Interviewer: The target is ribosomal protein L31e from Giardia, a protein of the large ribosomal subunit, and the chain shown may be only one domain of it. Target sequence: MGIVYEHTIRLNKAVRGKPSKKAAPIAIRAIRAQVEKLAKVEDVRLDPSVNVFVWSRGIRHVPRRIRLEVRLEGDDEHKFAYVINKDVENFKHLTTEKKGSEDGSE
The binder is a nanobody of 121 residues. Starting nanobody sequence: QVQLQESGGGLVQAGGSLRLSCAASGRTISTYDVGWYRQAPGKERELVATISSRGGAYYADSVRGRFTIARDNAKNTVYLQMNSLNPEDTAVYYCNAQLTNYRDYGPELYWGQGTQVTVSS
Where on the target does it sit?

Designer: On a surface built from strands and a helix, with loops at its edge. The strands bring charge, in Asp43, Arg45, Arg71 and Glu73, and also a greasy, aromatic patch, in Phe80 and Tyr82. The helix offers Pro48, Asn51 and Trp55. Numbering simply counts along each chain, not by an antibody scheme. No binding has been measured in the lab: the structures are computed, and every outcome discussed here is a computer model's prediction.

Interviewer: What does the starting nanobody do there?

Designer: CDR2 covers the strands. Its Tyr58 lies against the target's Glu73, Phe80 and Tyr82, Ser52 touches Arg45, and the backbone of Gly56 hydrogen-bonds to Arg45. CDR3 covers the helix side. Its Gln98 reaches the backbone of Leu46 with a side-chain hydrogen bond and also touches Pro48, Leu109 sits on Pro48 too, and Pro107 meets Trp55. From the framework, Tyr37 hydrogen-bonds to Asp47. Each variant is compared with the parent sequence, the best so far, and replaces it only if it scores above it.

Interviewer: Start with Arg103Gly, in CDR3. How does that variant compare?

Designer: It scores level with the parent sequence. Arg103 lies against the target's Arg29 and hydrogen-bonds to it through its backbone. Gly103 gives that up and only grazes Pro25, while the neighbouring Asp104 now touches Lys22. Two arginines carry like charges, so the lost side chain was probably contributing little. The change is not kept.

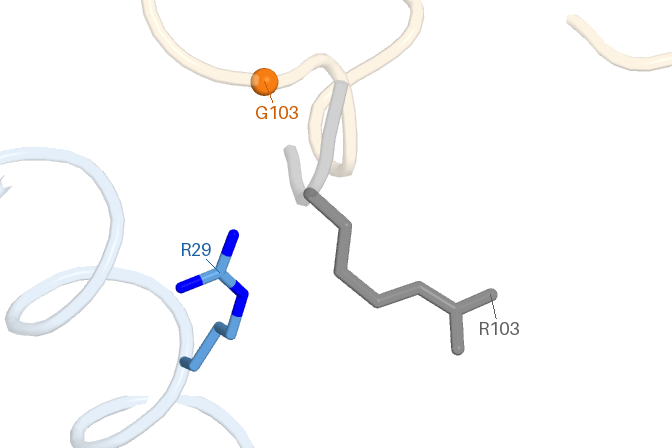
Close-up of Arg103Gly near the target's Arg29, with the old side chain in gray, the new one in orange and the target's residues in blue. These views use one predicted model apiece and draw its polar contacts as dashes; the text goes by what most predictions agree on, which may be fewer bonds.

Interviewer: One residue back, Tyr102Phe takes away a hydroxyl and leaves the ring. What happens?

Designer: The predicted effect is close to nil, and the parent sequence stays. Tyr102 only grazes the target's Arg29 and Arg32, and Phe102 has no lasting contact at all. A side chain with so light a hold probably has little to lose.

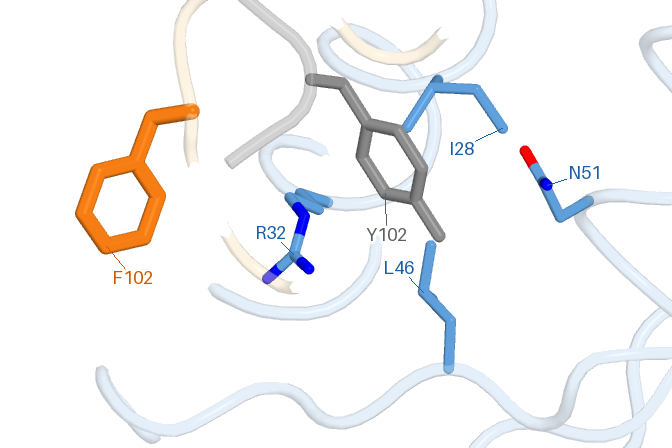
Close-up of Tyr102Phe, with the target's Ile28, Arg32, Leu46 and Asn51.

Interviewer: Now Pro107Tyr, further along CDR3.

Designer: This variant scores above the parent sequence, and the change is carried forward. Pro107 touches only Trp55 on the target's helix, whereas Tyr107 covers both Asn51 and Trp55. Elsewhere, the nanobody's Arg64 gains a salt bridge with Glu73, and Tyr37 loses its contact with Pro48. A likely reason for the gain is that the larger aromatic side chain covers more of the helix.

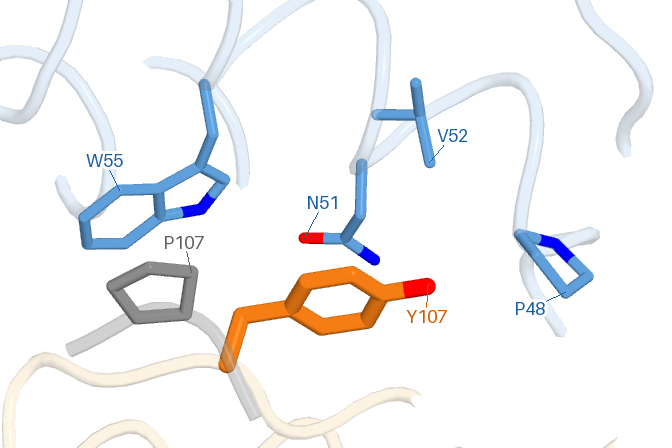
Close-up of Pro107Tyr, with the target's Pro48, Asn51, Val52 and Trp55.

Interviewer: With Tyr107 in place, what does Thr100Asn do?

Designer: Predicted affinity is higher again, so Asn100 joins the parent sequence. Thr100 merely brushes the target's Arg32 and Asn51, while Asn100 makes a hydrogen bond to Asn51. The nanobody's Tyr102 loses a contact with Ile28 in the process. The new polar link probably outweighs that loss.

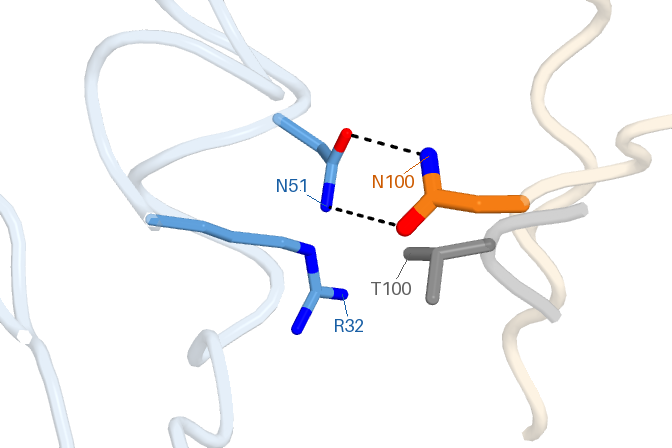
Close-up of Thr100Asn, with the target's Arg32 and Asn51.

Interviewer: Over to CDR2, and Gly56Tyr. It swaps the smallest residue for one of the largest.

Designer: There is a large predicted loss, and Gly56 stays. The contacts don't explain it. Tyr56 keeps the backbone hydrogen bond to the target's Arg45 and even adds a contact with His78. The bulk may be hard to fit at this point in the loop, but that is a guess from size alone.

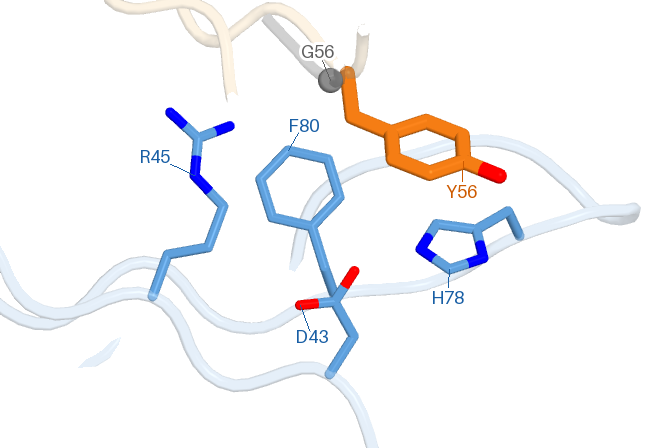
Close-up of Gly56Tyr, with the target's Asp43, Arg45, His78 and Phe80.

Interviewer: Tyr58Lys, also in CDR2, trades an aromatic ring for a positive charge. The outcome?

Designer: It scores far below the parent sequence. There, Tyr58 hydrogen-bonds to the target's Arg71 and spreads over Arg71, Glu73, Phe80 and Tyr82. Lys58 forms a salt bridge with Asp43 instead, and the whole nanobody shifts. Tyr37 regains Pro48 but loses its hydrogen bond to Asp47, Thr50 leaves Tyr82, and Arg64 loses its salt bridge with Glu73. One new charge pair seems a poor exchange for an aromatic ring over an aromatic patch.

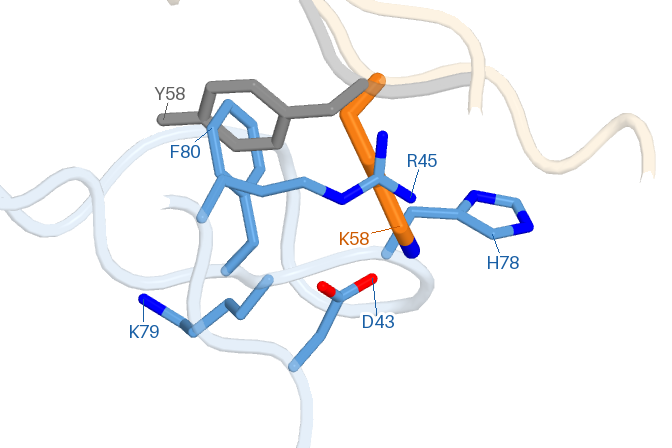
Close-up of Tyr58Lys, with the old binder laid onto the new pose and the target's Asp43, Arg45, His78, Lys79 and Phe80.

Interviewer: Back to CDR3 for Tyr107Thr, which keeps a hydroxyl but drops the ring.

Designer: This change is predicted to diminish binding sharply. Tyr107 rests on the target's Asn51 and Trp55. With Thr107, the model finds no placement of the nanobody that it trusts, so there are no new contacts to read. Threonine is much smaller and has no ring, so it probably cannot cover the same stretch of helix.

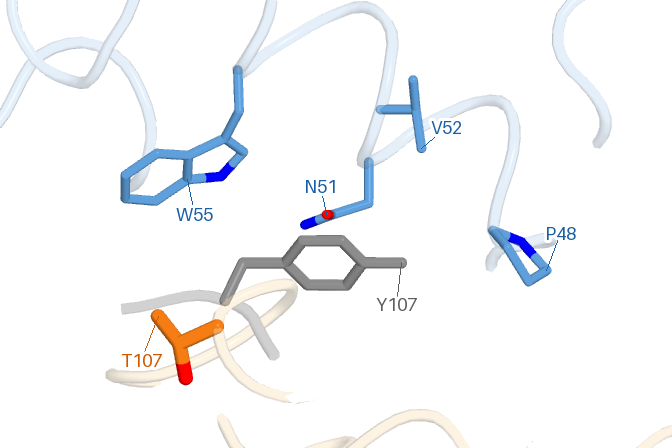
Close-up of Tyr107Thr, with the target's Pro48, Asn51, Val52 and Trp55.

Interviewer: Gln98Asp, near the start of CDR3, replaces a neutral amide with a negative charge. How does it fare?

Designer: Predicted affinity is far lower. The side chain of Gln98 hydrogen-bonds to the backbone of the target's Leu46 and also touches Pro48. With Asp98, the model again cannot settle on a reliable position. Aspartate is shorter and charged, so it is probably a poor stand-in for glutamine in that contact.

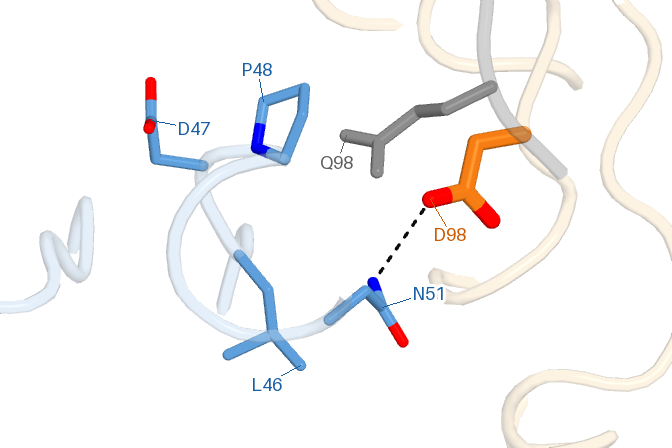
Close-up of Gln98Asp, with the target's Leu46, Asp47, Pro48 and Asn51.

Interviewer: Position 58 again, this time Tyr58Asn: polar, uncharged and small.

Designer: Another large predicted loss. Asn58 keeps a contact with the target's Tyr82 and picks up Ile84, but it gives up Arg71, Glu73 and Phe80. The nanobody shifts here too, and the same three partners suffer: Tyr37 loses Asp47, Thr50 loses Tyr82 and Arg64 loses Glu73. Lysine and asparagine differ in charge, but both lack a ring, which is the simplest reading of why both fall so far.

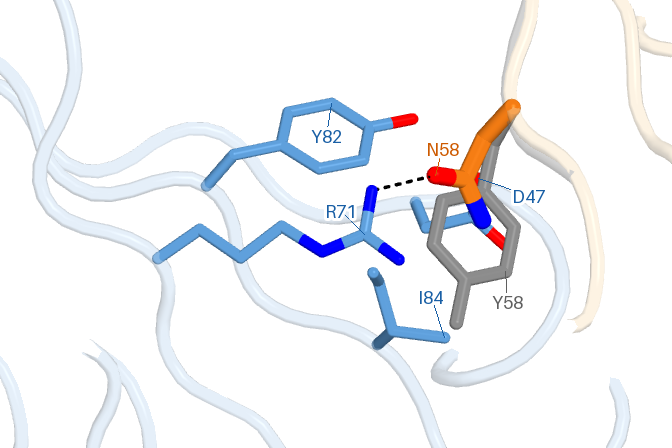
Close-up of Tyr58Asn, with the old binder laid onto the new pose and the target's Asp47, Arg71, Tyr82 and Ile84.

Interviewer: If aromatic rings suit that patch, what about adding one nearby, with Ser52Tyr?

Designer: The predicted effect is negative, though not among the largest. Tyr52 keeps the target's Arg45 and adds Tyr82, and the nanobody's Tyr102 gains contacts with Arg29 and Arg32. Against that, the backbone hydrogen bond from Gly56 to Arg45 disappears. The bulkier side chain may disturb the loop enough to cost more than it brings. The parent sequence keeps Ser52.

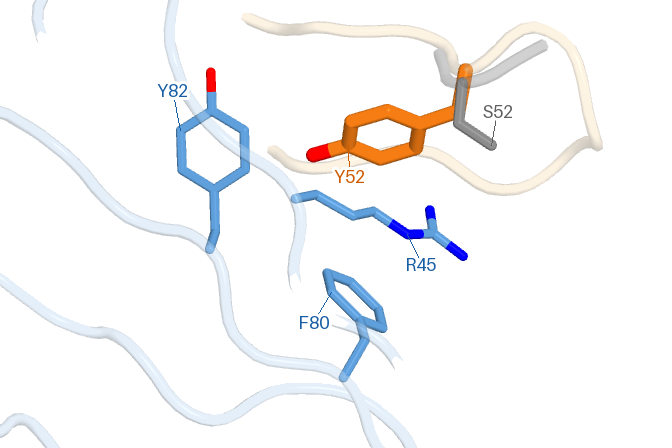
Close-up of Ser52Tyr, with the target's Arg45, Phe80 and Tyr82.

Interviewer: Tyr105Arg puts a positive charge into CDR3. What does the model say?

Designer: The variant scores far below the parent sequence. Tyr105 sits against the target's Lys22 and Pro25, but Arg105 holds on to nothing steadily. Tyr102 picks up contacts with Arg29 and Arg32, which evidently don't make up for it. Arginine and Lys22 are both positive, so repulsion is a plausible cause.

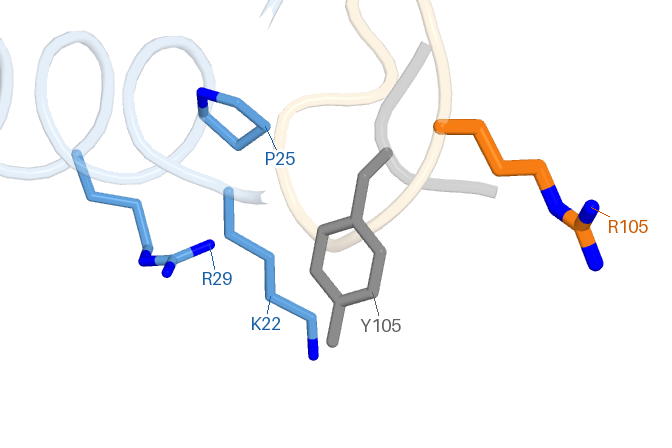
Close-up of Tyr105Arg, with the target's Lys22, Pro25 and Arg29.

Interviewer: Tyr107Phe keeps the ring at 107 and removes only the hydroxyl. Is the ring enough?

Designer: Not according to the prediction: this variant scores below the parent sequence, though the drop is smaller than with threonine. Phe107 still covers the target's Asn51 and Trp55, and it adds Val52. By contact alone it looks no poorer, so the hydroxyl itself probably matters, although the model shows no hydrogen bond from it.

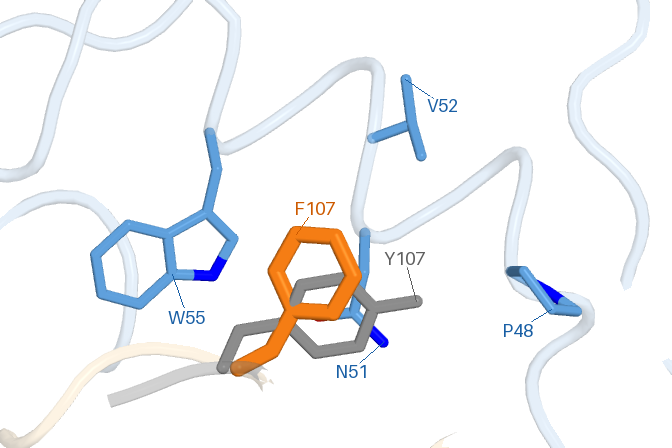
Close-up of Tyr107Phe, with the target's Pro48, Asn51, Val52 and Trp55.

Interviewer: And Ser52His, a mid-sized ring where tyrosine has been tried?

Designer: No real difference is predicted. His52 touches the target's Arg45 just as Ser52 does, with no other contact won or lost. With the interface unchanged, a level score is unsurprising, and the parent sequence stands.

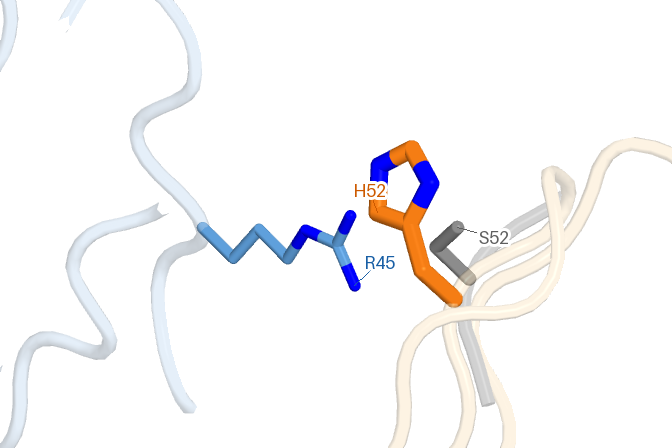
Close-up of Ser52His, with the target's Arg45.

Interviewer: Leu109Ile looks like the mildest of swaps, at the end of CDR3. Is it?

Designer: Not here: it brings a large predicted loss. Leu109 presses against the target's Pro48, and with Ile109 the model loses any dependable placement. The two side chains match in size and greasiness, so what remains is shape, since isoleucine branches closer to the backbone. That may be the cause, but without a trusted structure it can't be checked.

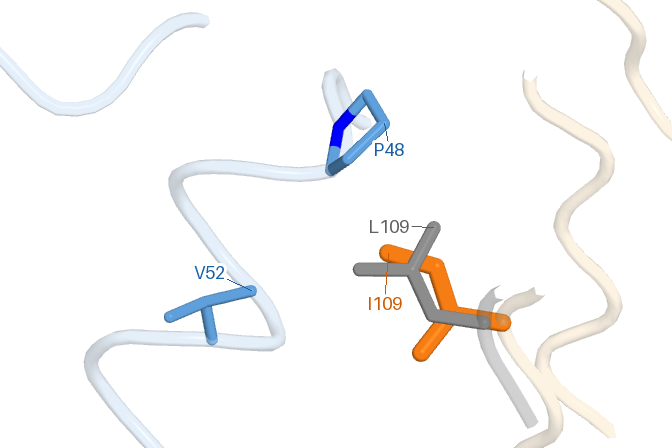
Close-up of Leu109Ile, with the target's Pro48 and Val52.

Interviewer: Asn100Ala cuts the asparagine at 100 down to a stub. What follows?

Designer: Predicted affinity drops a long way. Asn100 hydrogen-bonds to the target's Asn51, while Ala100 has no steady partner. Tyr37 does gain a contact with Pro48, but that doesn't rescue the score. Alanine's side chain cannot hydrogen-bond, which probably accounts for much of the loss.

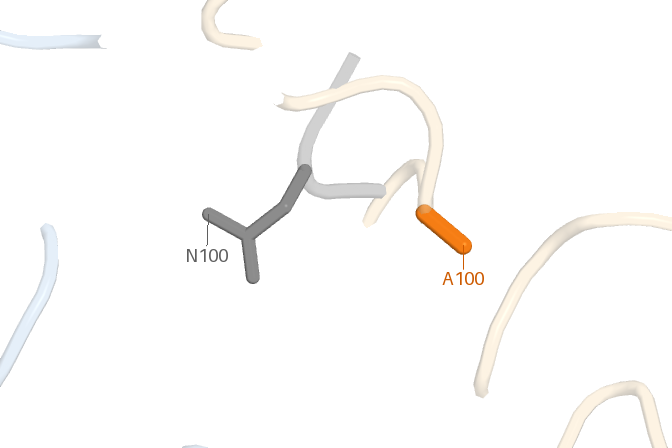
Close-up of Asn100Ala, with the old binder laid onto the new pose and no target residue near enough to be drawn.

Interviewer: Then Asn100Leu, about the size of asparagine but greasy.

Designer: This change, too, is predicted to diminish binding severely. The hydrogen bond to the target's Asn51 goes, and the model has no placement it can stand behind. Since leucine roughly matches asparagine in size, polarity looks like the property that counts. The original threonine, which is also polar, trails asparagine by less.

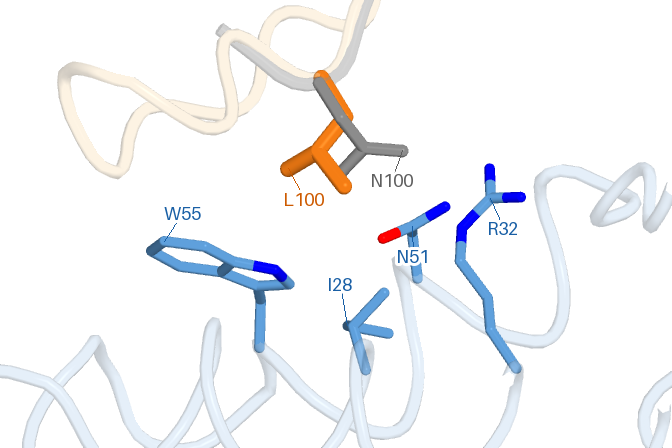
Close-up of Asn100Leu, with the target's Ile28, Arg32, Asn51 and Trp55.

Interviewer: CDR2 once more, with Gly55Pro, right beside Gly56.

Designer: The predicted effect is positive, and Pro55 enters the parent sequence. Gly55 has no lasting contact with the target. Pro55 touches His78 and hydrogen-bonds to Arg45 through its backbone. Around it, Ser52 gains a hydrogen bond to Arg45, and Arg54 comes to rest on Asp43. Proline's ring offers a surface that glycine lacks, which may help. Touching His78 is not enough by itself, though, because Tyr56 does that too and scores far lower.

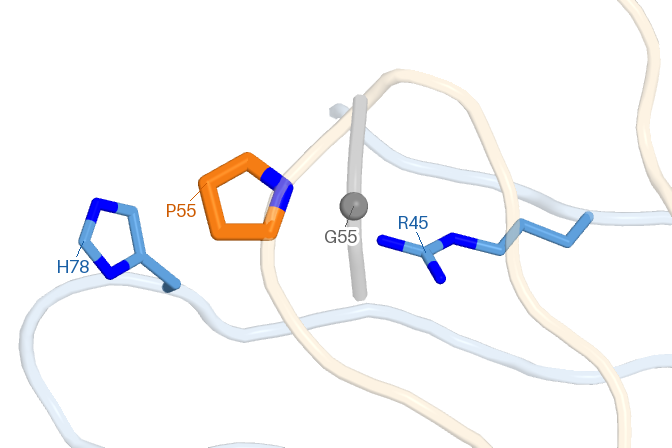
Close-up of Gly55Pro, with the old binder laid onto the new pose and the target's Arg45 and His78.

Interviewer: Asn96Met, at the very start of CDR3?

Designer: It scores about the same as the parent sequence. Asn96 just grazes the target's Pro48, while Met96 sits firmly against it. More greasy contact would seem welcome, but Gln98 and Leu109 already touch Pro48, so the extra cover may add little. Asn96 stays.

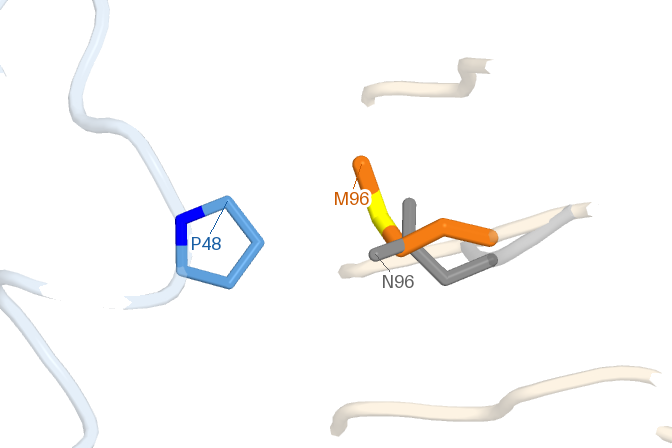
Close-up of Asn96Met, with the target's Pro48.

Interviewer: And Ser52Arg, a long positive side chain among the charged strands?

Designer: Again the score barely moves. Ser52 hydrogen-bonds to the target's Arg45 and touches it. Arg52 still touches Arg45, and it adds a salt bridge with Asp43 and a side-chain hydrogen bond to the backbone of Val44. It also brings two positive charges close together, its own and Arg45's, and that repulsion may cancel the gains. The parent sequence is unchanged.

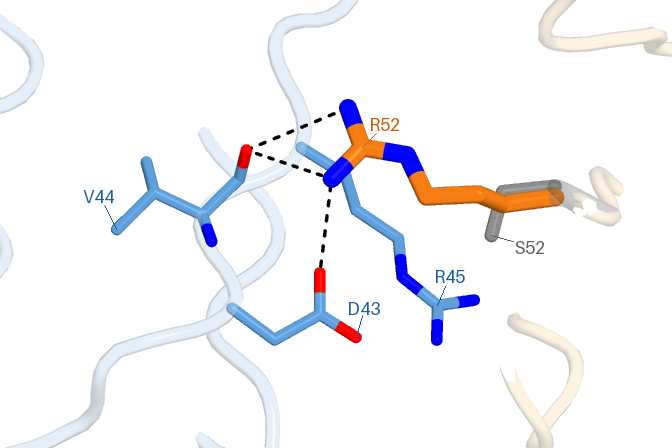
Close-up of Ser52Arg, with the target's Asp43, Val44 and Arg45.

Interviewer: So which design comes out on top?

Designer: The starting nanobody with Pro107Tyr + Thr100Asn + Gly55Pro. It scores far above the start, and the model is confident of its interface. Final nanobody sequence: QVQLQESGGGLVQAGGSLRLSCAASGRTISTYDVGWYRQAPGKERELVATISSRPGAYYADSVRGRFTIARDNAKNTVYLQMNSLNPEDTAVYYCNAQLNNYRDYGYELYWGQGTQVTVSS
In that model, Arg54 pairs with the target's Glu42 and Asp43, Asp61 with Arg71, and Arg64 with Glu73. Tyr58 still covers the aromatic patch, and CDR3 runs along the helix.

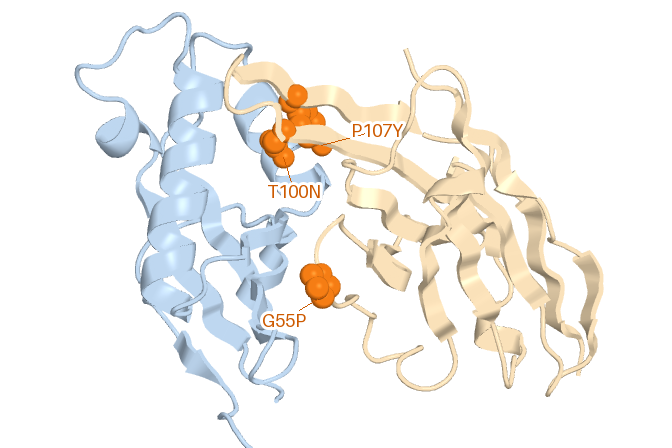
The whole final complex, with the target in pale blue, the binder in pale orange and the side chains that differ from the start shown as orange spheres.

Interviewer: What does this target want from a binder, then?

Designer: The predictions favor an aromatic residue at 58, lying over Arg71, Glu73, Phe80 and Tyr82. Lysine and asparagine both fail there by a wide margin, even when they find other contacts. At 107, against Asn51 and Trp55, they favor tyrosine in full: proline, phenylalanine and threonine all score lower, so both ring and hydroxyl seem to count.

Position 100 wants a polar side chain that can reach Asn51. Asparagine does best, threonine is weaker, and alanine and leucine are much worse. Position 98 favors glutamine for the backbone of Leu46, and 109 favors leucine on Pro48, though each rests on a single alternative. At 105, tyrosine suits Lys22 and Pro25, and the one replacement tried, a positive charge, is best avoided.

Interviewer: And the CDR2 loop?

Designer: The predictions favor proline at 55 and glycine at 56, where tyrosine does badly for reasons the contacts don't show. Position 52 is forgiving: serine, histidine and arginine come out level, and only tyrosine loses ground. Positions 96, 102 and 103 also tolerate the single change tried at each, though 102 and 103 were tried only in the starting nanobody.

The broader lesson is that adding contacts is not the same as improving the score. Tyr56, Phe107, Met96 and Arg52 all gain a contact without a predicted gain in binding. What the model rewards here is a side chain whose size, polarity and charge suit its particular neighbours.